# A nanobody interface on a PAP2 family phosphatase

A histidine, set beside a glycine in a polar pocket with lysine and arginine side chains, marked the site on the target, a PAP2 family phosphatase from Sphingomonas. Nearby helices offered a more hydrophobic surface. Every structure described here was predicted, and every statement about binding was inferred from those models rather than measured.

Target sequence: MAAGTMSLAMTAPANASPASWDRASSIARTGIVSFSLGLPAAKGDWSGLKQDTLALGATAVITEGLKLVSHEQRPDGSDDHSFPSGHTSISFAAAAGIEQRYGWKLGLPAHLAAAFVGLARVEANKHHLHDVVIGAAIGEAAGLLLAHKRRHAHNAPLGAGFSIVF

Starting nanobody: QVQLQESGGGLVQAGGSLRLSCAASGSIDGFDAMGWYRQAPGKQREFVAISQLVFTIYAGSVKGRFTISRDNAKNTVYLQMNSLEPEDTAVYYCNVLSDDGRYWGQGTQVTVSA

Co-folded model of the target and the binder:
Amino acid sequence: MAAGTMSLAMTAPANASPASWDRASSIARTGIVSFSLGLPAAKGDWSGLKQDTLALGATAVITEGLKLVSHEQRPDGSDDHSFPSGHTSISFAAAAGIEQRYGWKLGLPAHLAAAFVGLARVEANKHHLHDVVIGAAIGEAAGLLLAHKRRHAHNAPLGAGFSIVF
Amino acid sequence: QVQLQESGGGLVQAGGSLRLSCAASGSIDGFDAMGWYRQAPGKQREFVAISQLVFTIYAGSVKGRFTISRDNAKNTVYLQMNSLEPEDTAVYYCNVLSDDGRYWGQGTQVTVSA
């Protein structure tokens, strides 16, 4: 049946290939990150751009550092740098940054998209579920700690608006 | 898959400079960490420098002497090595660490003579 042989190019959810999920996760991650940096840039919110960039950078460094010291085999067997998920961690850092800076109305859709990235990594056989959960936790924590609400004067939140949520 | 090709190694006298290049083929972007490791004879491979997004990190032994830079349009990372010492003699390996995998080049020899 020709439909079965064409499923790799088709977007039917039940027949989506690991390669299709991998591509989808990368597109979604890039979209969330681009929005998290593009929105403050478009608004002239340079403090917000700096905060979100720092959250993304801290997340990337922590994630890559943990990959280098852990030796967890990926579900697809391709290497032993599965823990933790980088797509997931960076996506949740971006989503947390959006929420912290601009509120839940933008933050909720961003977190739903970040959750999709995590799911797509599991469906792509690149990460175990715990790689995704811990990646999300790393990114969320970085965003929560490093991004703050926008206030009337942009320089005040760095000194006056600091808070830790845990 | 990502394939990496290093160039720029060679023999140089102490105090001299070299610039290493590493071109990546395949799909990589700024989210992927690109950098350099080195391995002297009889020693373990050690970290030298890495570039990811807008951040760079250096090993303490090379900080201030080596500079990593990156051209994302060409998927190429560079290592400018100044004030070279005989202790910098090693095979230098390009490395990409991505969420999808870790990739190594074949290495380029750097030899620093007294």

Residues were numbered sequentially along each chain, not by an antibody convention. In the starting model, the binder's CDR3 loop placed Asp99 against that histidine, His87, with salt bridges to target Lys67 and Arg121. CDR1 lay by target Arg29, and CDR2 met the helix bearing Gly57, Ala60 and Glu64. Each mutant was compared with the parent sequence, meaning the best design up to that point.

## CDR1 and the flanks of CDR3

The first mutant combined F31W with R102F and was expected to reduce affinity. In the parent sequence, Phe31 rested against target Arg29, Val33 and Ile90, while Arg102 touched target His81 and made a backbone hydrogen bond to Asp79. The mutant could not be placed reliably on the target, so neither swap could be singled out, and both were discarded.

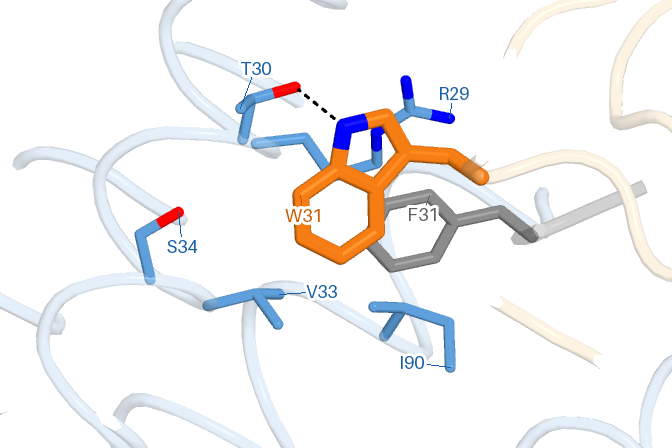
The F31W swap near target Arg29, Val33 and Ile90, with the old side chain gray, the new one orange and target residues blue. Dashes in these pictures mark polar contacts in a single prediction; the description keeps to bonds found in a majority of the models.

The CDR3 swap L97G was expected to enhance affinity. Leu97 had contacted target Glu64, Lys67, Leu68 and His81, whereas glycine only grazed Glu64. However, binder Arg102 gained a salt bridge to Glu64 and contact with Leu68, and binder Ile50 replaced Gln52 in packing against Glu64. Removing the leucine may have let its neighbors settle onto the helix. This mutant became the parent sequence.

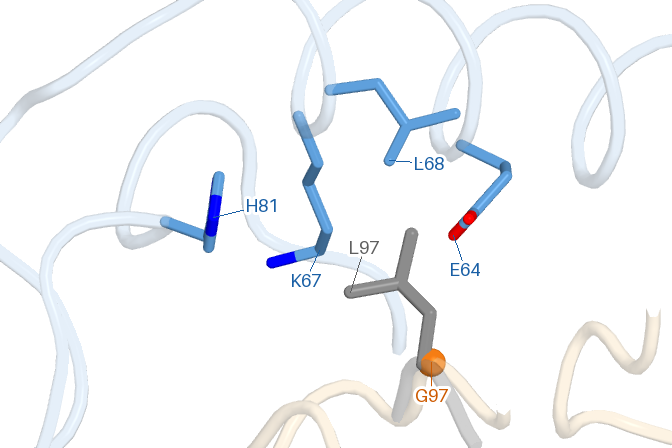
The L97G swap beside target Glu64, Lys67, Leu68 and His81.

For G97P, the prediction was a large reduction in affinity. Gly97 had little contact to lose, only its brush with target Glu64, yet the proline mutant had no dependable binding arrangement. Proline restricts the backbone, so the loop may have needed glycine's flexibility or small size. Gly97 stayed.

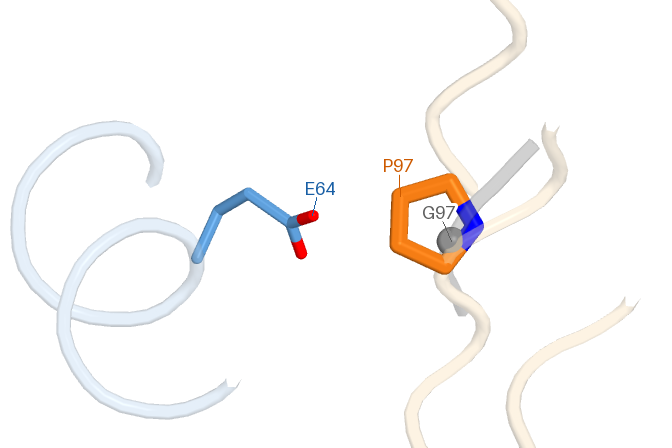
The G97P swap next to target Glu64.

## CDR2 on the helical face

Enhanced affinity was predicted for Q52I. Binder Gln52 had leaned on target Ala60, and isoleucine extended that contact to Val61 and Glu64. A branched hydrocarbon probably suited the alanine, the valine and the nonpolar stem of the glutamate better than a polar amide did. The swap was carried forward alongside L97G.

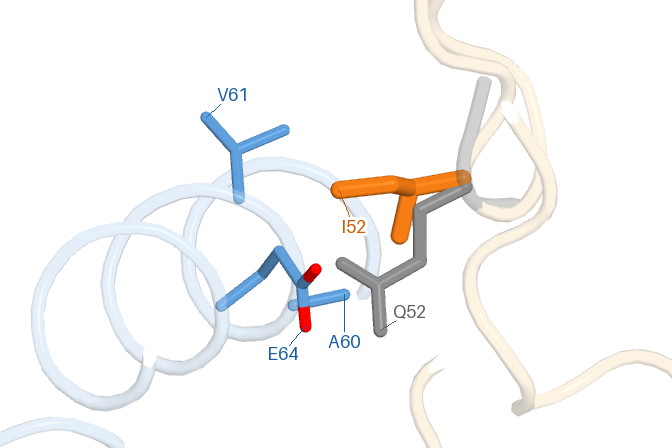
The Q52I swap with target Ala60, Val61 and Glu64.

F55L left the expected affinity about the same. Binder Phe55 had covered target Leu54, Gly57 and Val61. Leucine reached only Gly57, and binder Ile52 also lost touch with Val61. The contacts did not explain why this smaller footprint was tolerated, and the parent sequence kept phenylalanine.

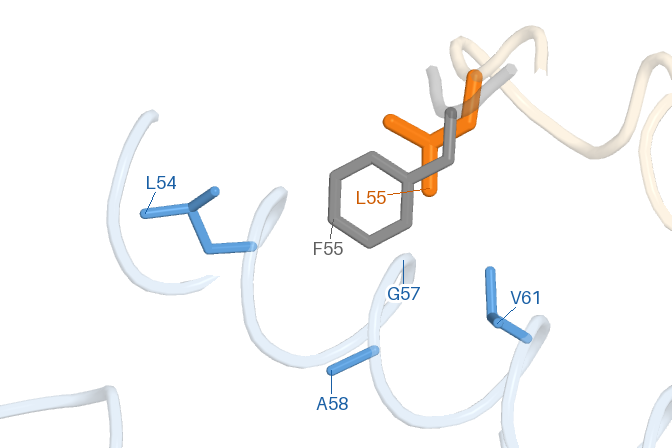
The F55L swap among target Leu54, Gly57, Ala58 and Val61.

Pairing the reversion I52Q with S98Y in CDR3 was expected to reduce affinity sharply. Ile52 had lain against target Ala60, Val61 and Glu64, while Ser98 had scarcely reached target Arg74. No trustworthy complex emerged for the mutant. Glutamine had already proved less favorable in the models, but the tyrosine's share of the loss remained unknown. Neither swap was kept.

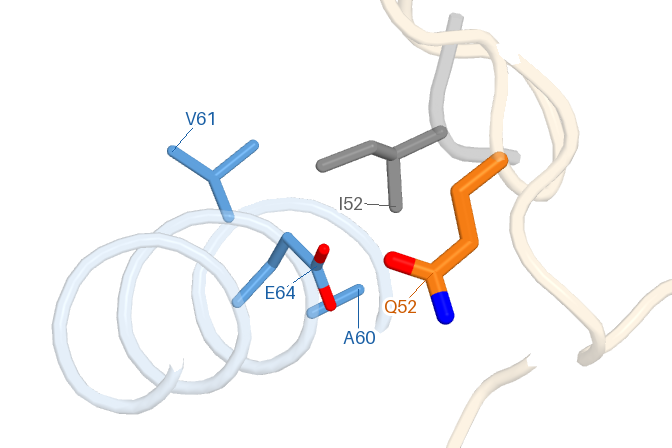
The I52Q swap facing target Ala60, Val61 and Glu64.

## The hydrophobic patches under CDR1 and CDR2

Together, the CDR1 swaps G30I and F31Y were expected to enhance affinity greatly. Gly30 had made no consistent contact, and Ile30 just reached target Leu37. Tyr31 preserved the ring's packing against target Arg29, Val33 and Ile90 while adding a hydrogen bond to Arg29, as might suit a patch where a charged group adjoins hydrophobic ones.

Elsewhere, binder Leu53 gained contact with target Gly57, although Asp99 gave up a hydrogen bond to target Ser85, a backbone hydrogen bond to Arg121 and packing against His127. Neither swap was tested alone, so the credit belonged to the pair, and both entered the parent sequence.

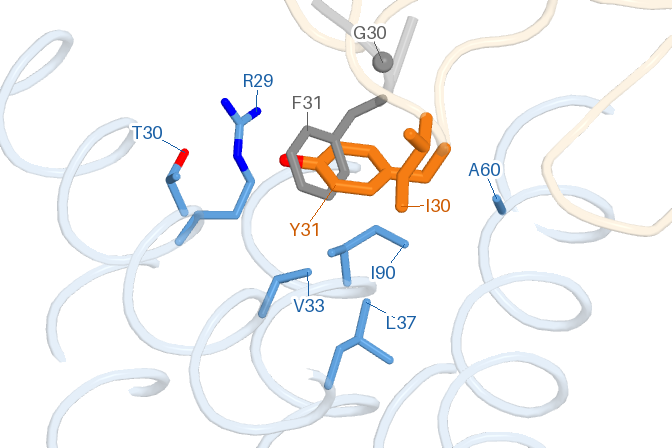
The G30I and F31Y swaps near target Arg29, Val33, Leu37 and Ile90.

F55M, in CDR2, brought a large reduction in predicted affinity. Phe55 by then spanned target Leu54, Gly57, Ala58 and Val61, and methionine retained all but Leu54. Binder Asp100 also recovered a salt bridge to target Arg121 that had lapsed since the starting design. These modest changes did not account for the size of the loss, especially as leucine had been tolerated earlier. The swap was rejected.

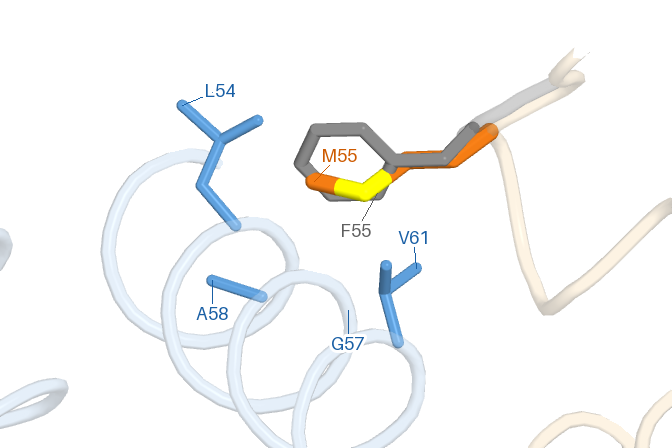
The F55M swap beside target Leu54, Gly57, Ala58 and Val61.

The double reversion Y31F and G97L was expected to reduce affinity severely. It removed the hydroxyl from Tyr31, the hydrogen-bonding partner of target Arg29, and restored bulk where Gly97 had skimmed target Glu64. The resulting model was too uncertain to show new contacts. The outcome agreed with the earlier gains without separating the two swaps, and the parent sequence stood.

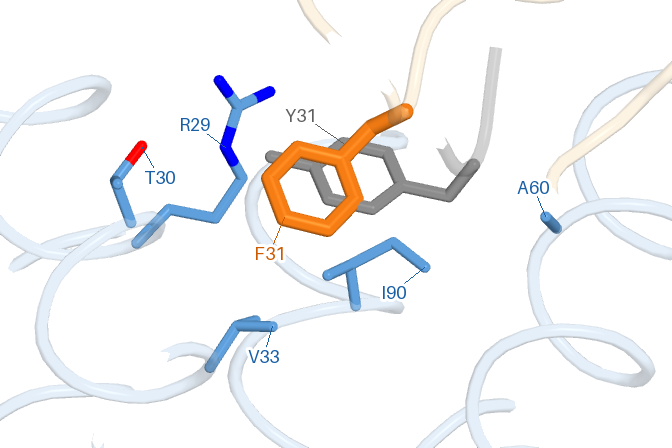
The Y31F swap with target Arg29, Val33 and Ile90.

With V54L in CDR2, much reduced affinity was predicted. Binder Val54 had lightly touched target Thr53 and Leu54, whereas the longer leucine found no lasting contact. The bridge from Asp100 to target Arg121 reappeared. Valine may have helped shape the loop, since its sparse contacts hardly explained the result, and it was retained.

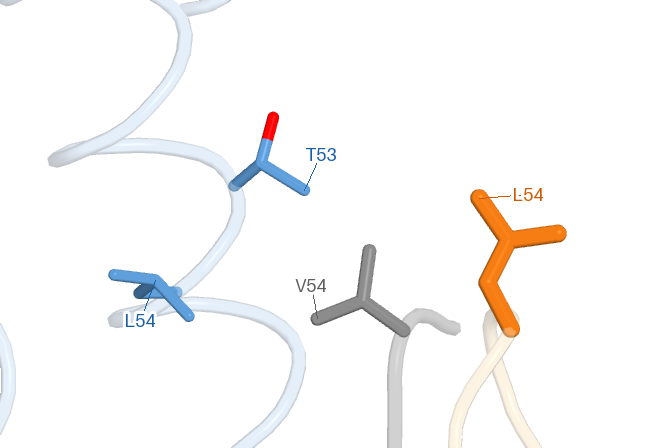
The binder's V54L swap near target Thr53 and Leu54.

The F55H mutant was expected to reduce affinity. Histidine kept phenylalanine's contacts with target Gly57 and Val61 but lost Leu54 and Ala58, while binder Asp100 again paired with Arg121. A smaller, polar ring plausibly suited this nonpolar surface less well, though the contacts did not show why it fared better than methionine. Phe55 remained.

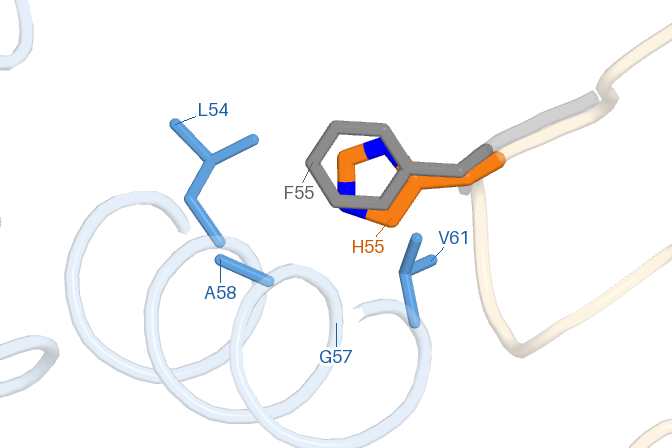
The F55H swap facing target Leu54, Gly57, Ala58 and Val61.

Y31S reduced the expected affinity by a wide margin. Serine still touched target Ile90 but lost tyrosine's packing against Arg29 and Val33, along with the hydrogen bond to Arg29. New contact between binder Asp29 and target Arg29 did not compensate, nor did the Asp100 bridge to Arg121. The patch appeared to need a ring large enough to span it, and Tyr31 was kept.

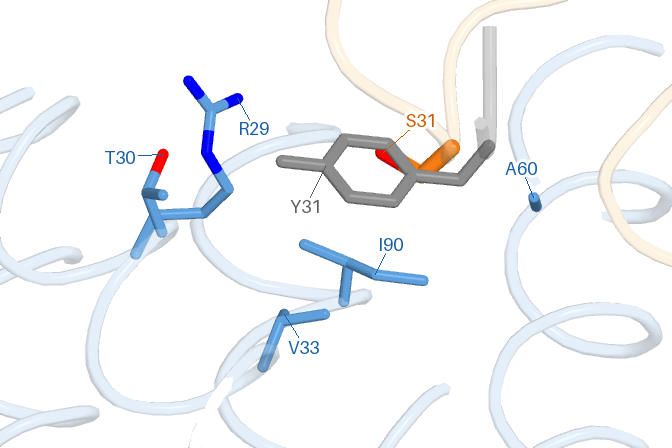
The Y31S swap among target Arg29, Val33 and Ile90.

## CDR3 in and around the polar pocket

The swap D99E was expected to reduce affinity greatly. Binder Asp99 had formed salt bridges with target Lys67 and Arg121, and hydrogen bonds with the Gly86 and His87 backbone and the His87 and His127 side chains. Glutamate stayed against Gly86 and His87 but traded both salt bridges for one with target Arg29 and lost the bonds to Gly86 and His127. Binder Phe55 also slipped off target Leu54. Since the charge was unchanged, the extra methylene probably spoiled the fit, and the swap was dropped.

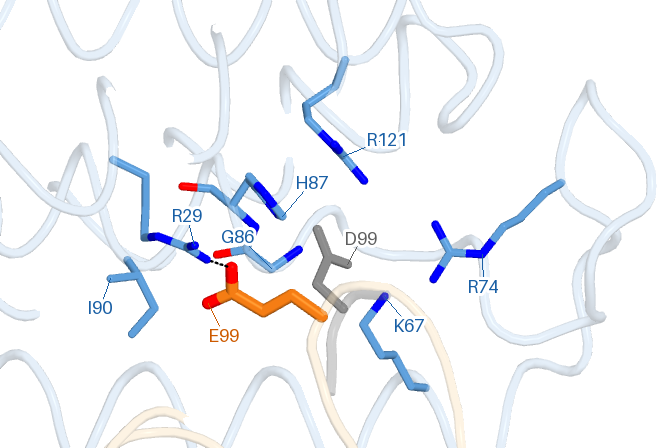
The D99E swap with target Arg29, Lys67, Gly86, His87 and Arg121.

A steep reduction in affinity was predicted for R102D. Arg102 had formed a salt bridge with target Glu64 and rested on Leu68 and His81. In the mutant, the nanobody adopted a different position, with Asp102 meeting target Arg150, Ala153 and His154. Repulsion from Glu64 may have disfavored the original arrangement. The parent sequence kept its arginine.

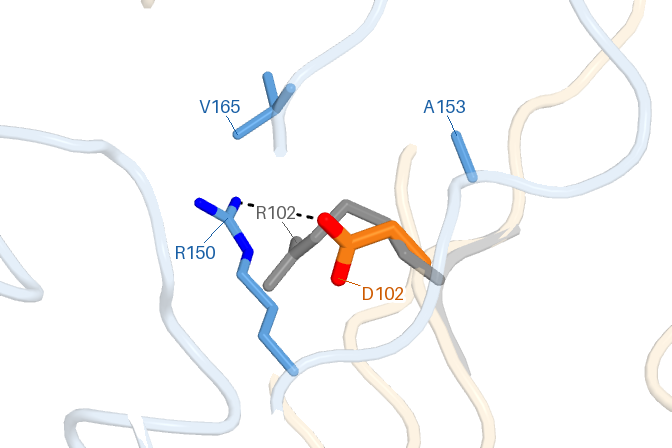
The R102D swap near target Arg150, Ala153 and Val165, with the old binder laid onto the new pose.

Combining I52P in CDR2 with D100S was expected to reduce affinity strongly. Pro52 touched the same target residues as isoleucine. Ser100 relieved a like-charge approach to target Asp22 and formed hydrogen bonds with Asp22, Arg121 and, through backbone, Lys126. Binder Phe47, Ile57 and Asp99 gained contacts too. However, Tyr31 lost its hydrogen bond to target Arg29 and its packing against Ile90, and binder Leu53 left target Gly57. Those losses may have outweighed the gains, but neither swap could be blamed alone, and both were set aside.

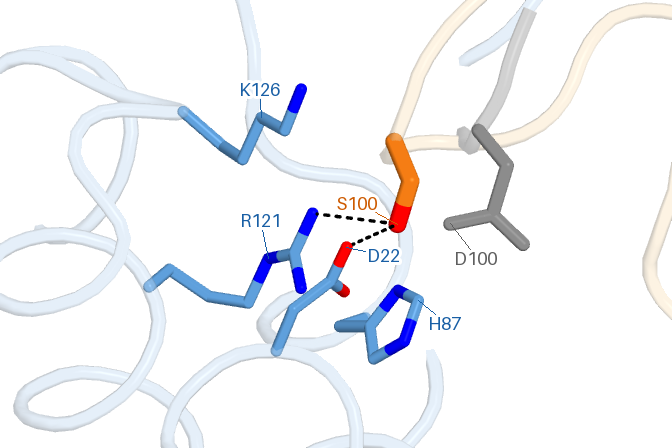
The D100S swap beside target Asp22, His87, Arg121 and Lys126.

For D99T, the expected affinity was heavily reduced. Threonine still lay against target Gly86 and His87, but aspartate's salt bridges and hydrogen-bond network gave way to a hydrogen bond with target Arg29. Binder Asp29 also lost its salt bridge to that arginine. A neutral side chain apparently could not replace the carboxylate in this positively charged pocket, so Asp99 stayed.

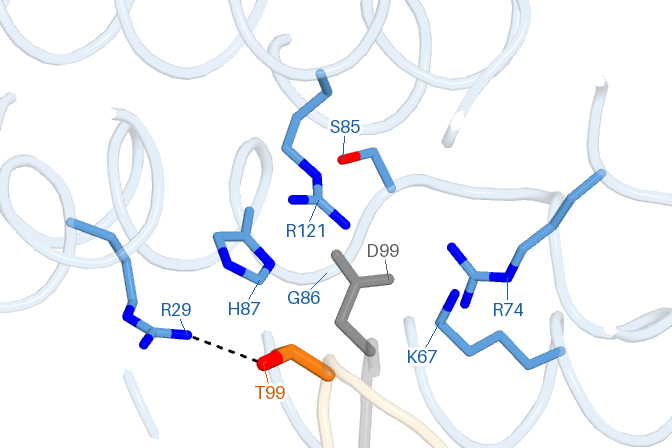
The D99T swap among target Arg29, Lys67, Gly86, His87 and Arg121.

## The interface as a whole

The best design carried G30I, F31Y, Q52I and L97G. Its interface was modelled with confidence, and its predicted affinity was greatly enhanced over the start.

Final nanobody: QVQLQESGGGLVQAGGSLRLSCAASGSIDIYDAMGWYRQAPGKQREFVAISILVFTIYAGSVKGRFTISRDNAKNTVYLQMNSLEPEDTAVYYCNVGSDDGRYWGQGTQVTVSA

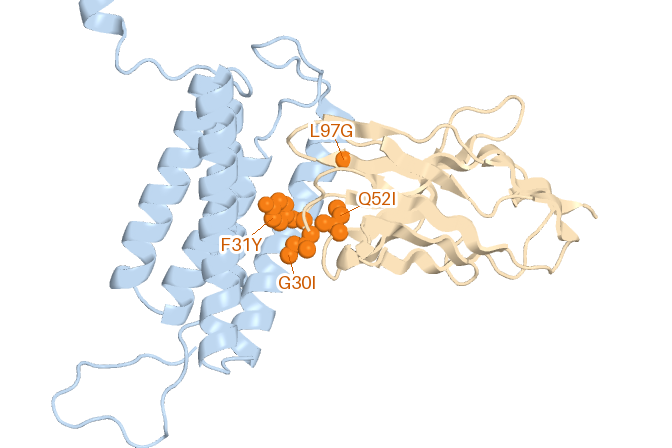
The final complex, with the target pale blue, the binder pale orange and side chains that differ from the start as orange spheres.

The predictions favored a binder that placed a short carboxylate, Asp99, in the target's His87 pocket, within reach of Lys67 and Arg121. Around it they favored a positive Arg102 opposite target Glu64 and a small, flexible Gly97. In CDR1, the preferred combination was Ile30 with an aromatic, hydrogen-bonding Tyr31 across target Arg29, Val33 and Ile90, while binder Asp29 paired with that arginine. The helical face was best matched by hydrophobic CDR2 residues, notably Ile52 and Phe55, with Val54 preserved between them.

The models argued against lengthening or neutralizing Asp99, reversing the charge of Arg102, putting leucine or proline at position 97, or shrinking Tyr31 to serine. In CDR2, they disfavored glutamine at 52, leucine at 54, and methionine or histidine at 55.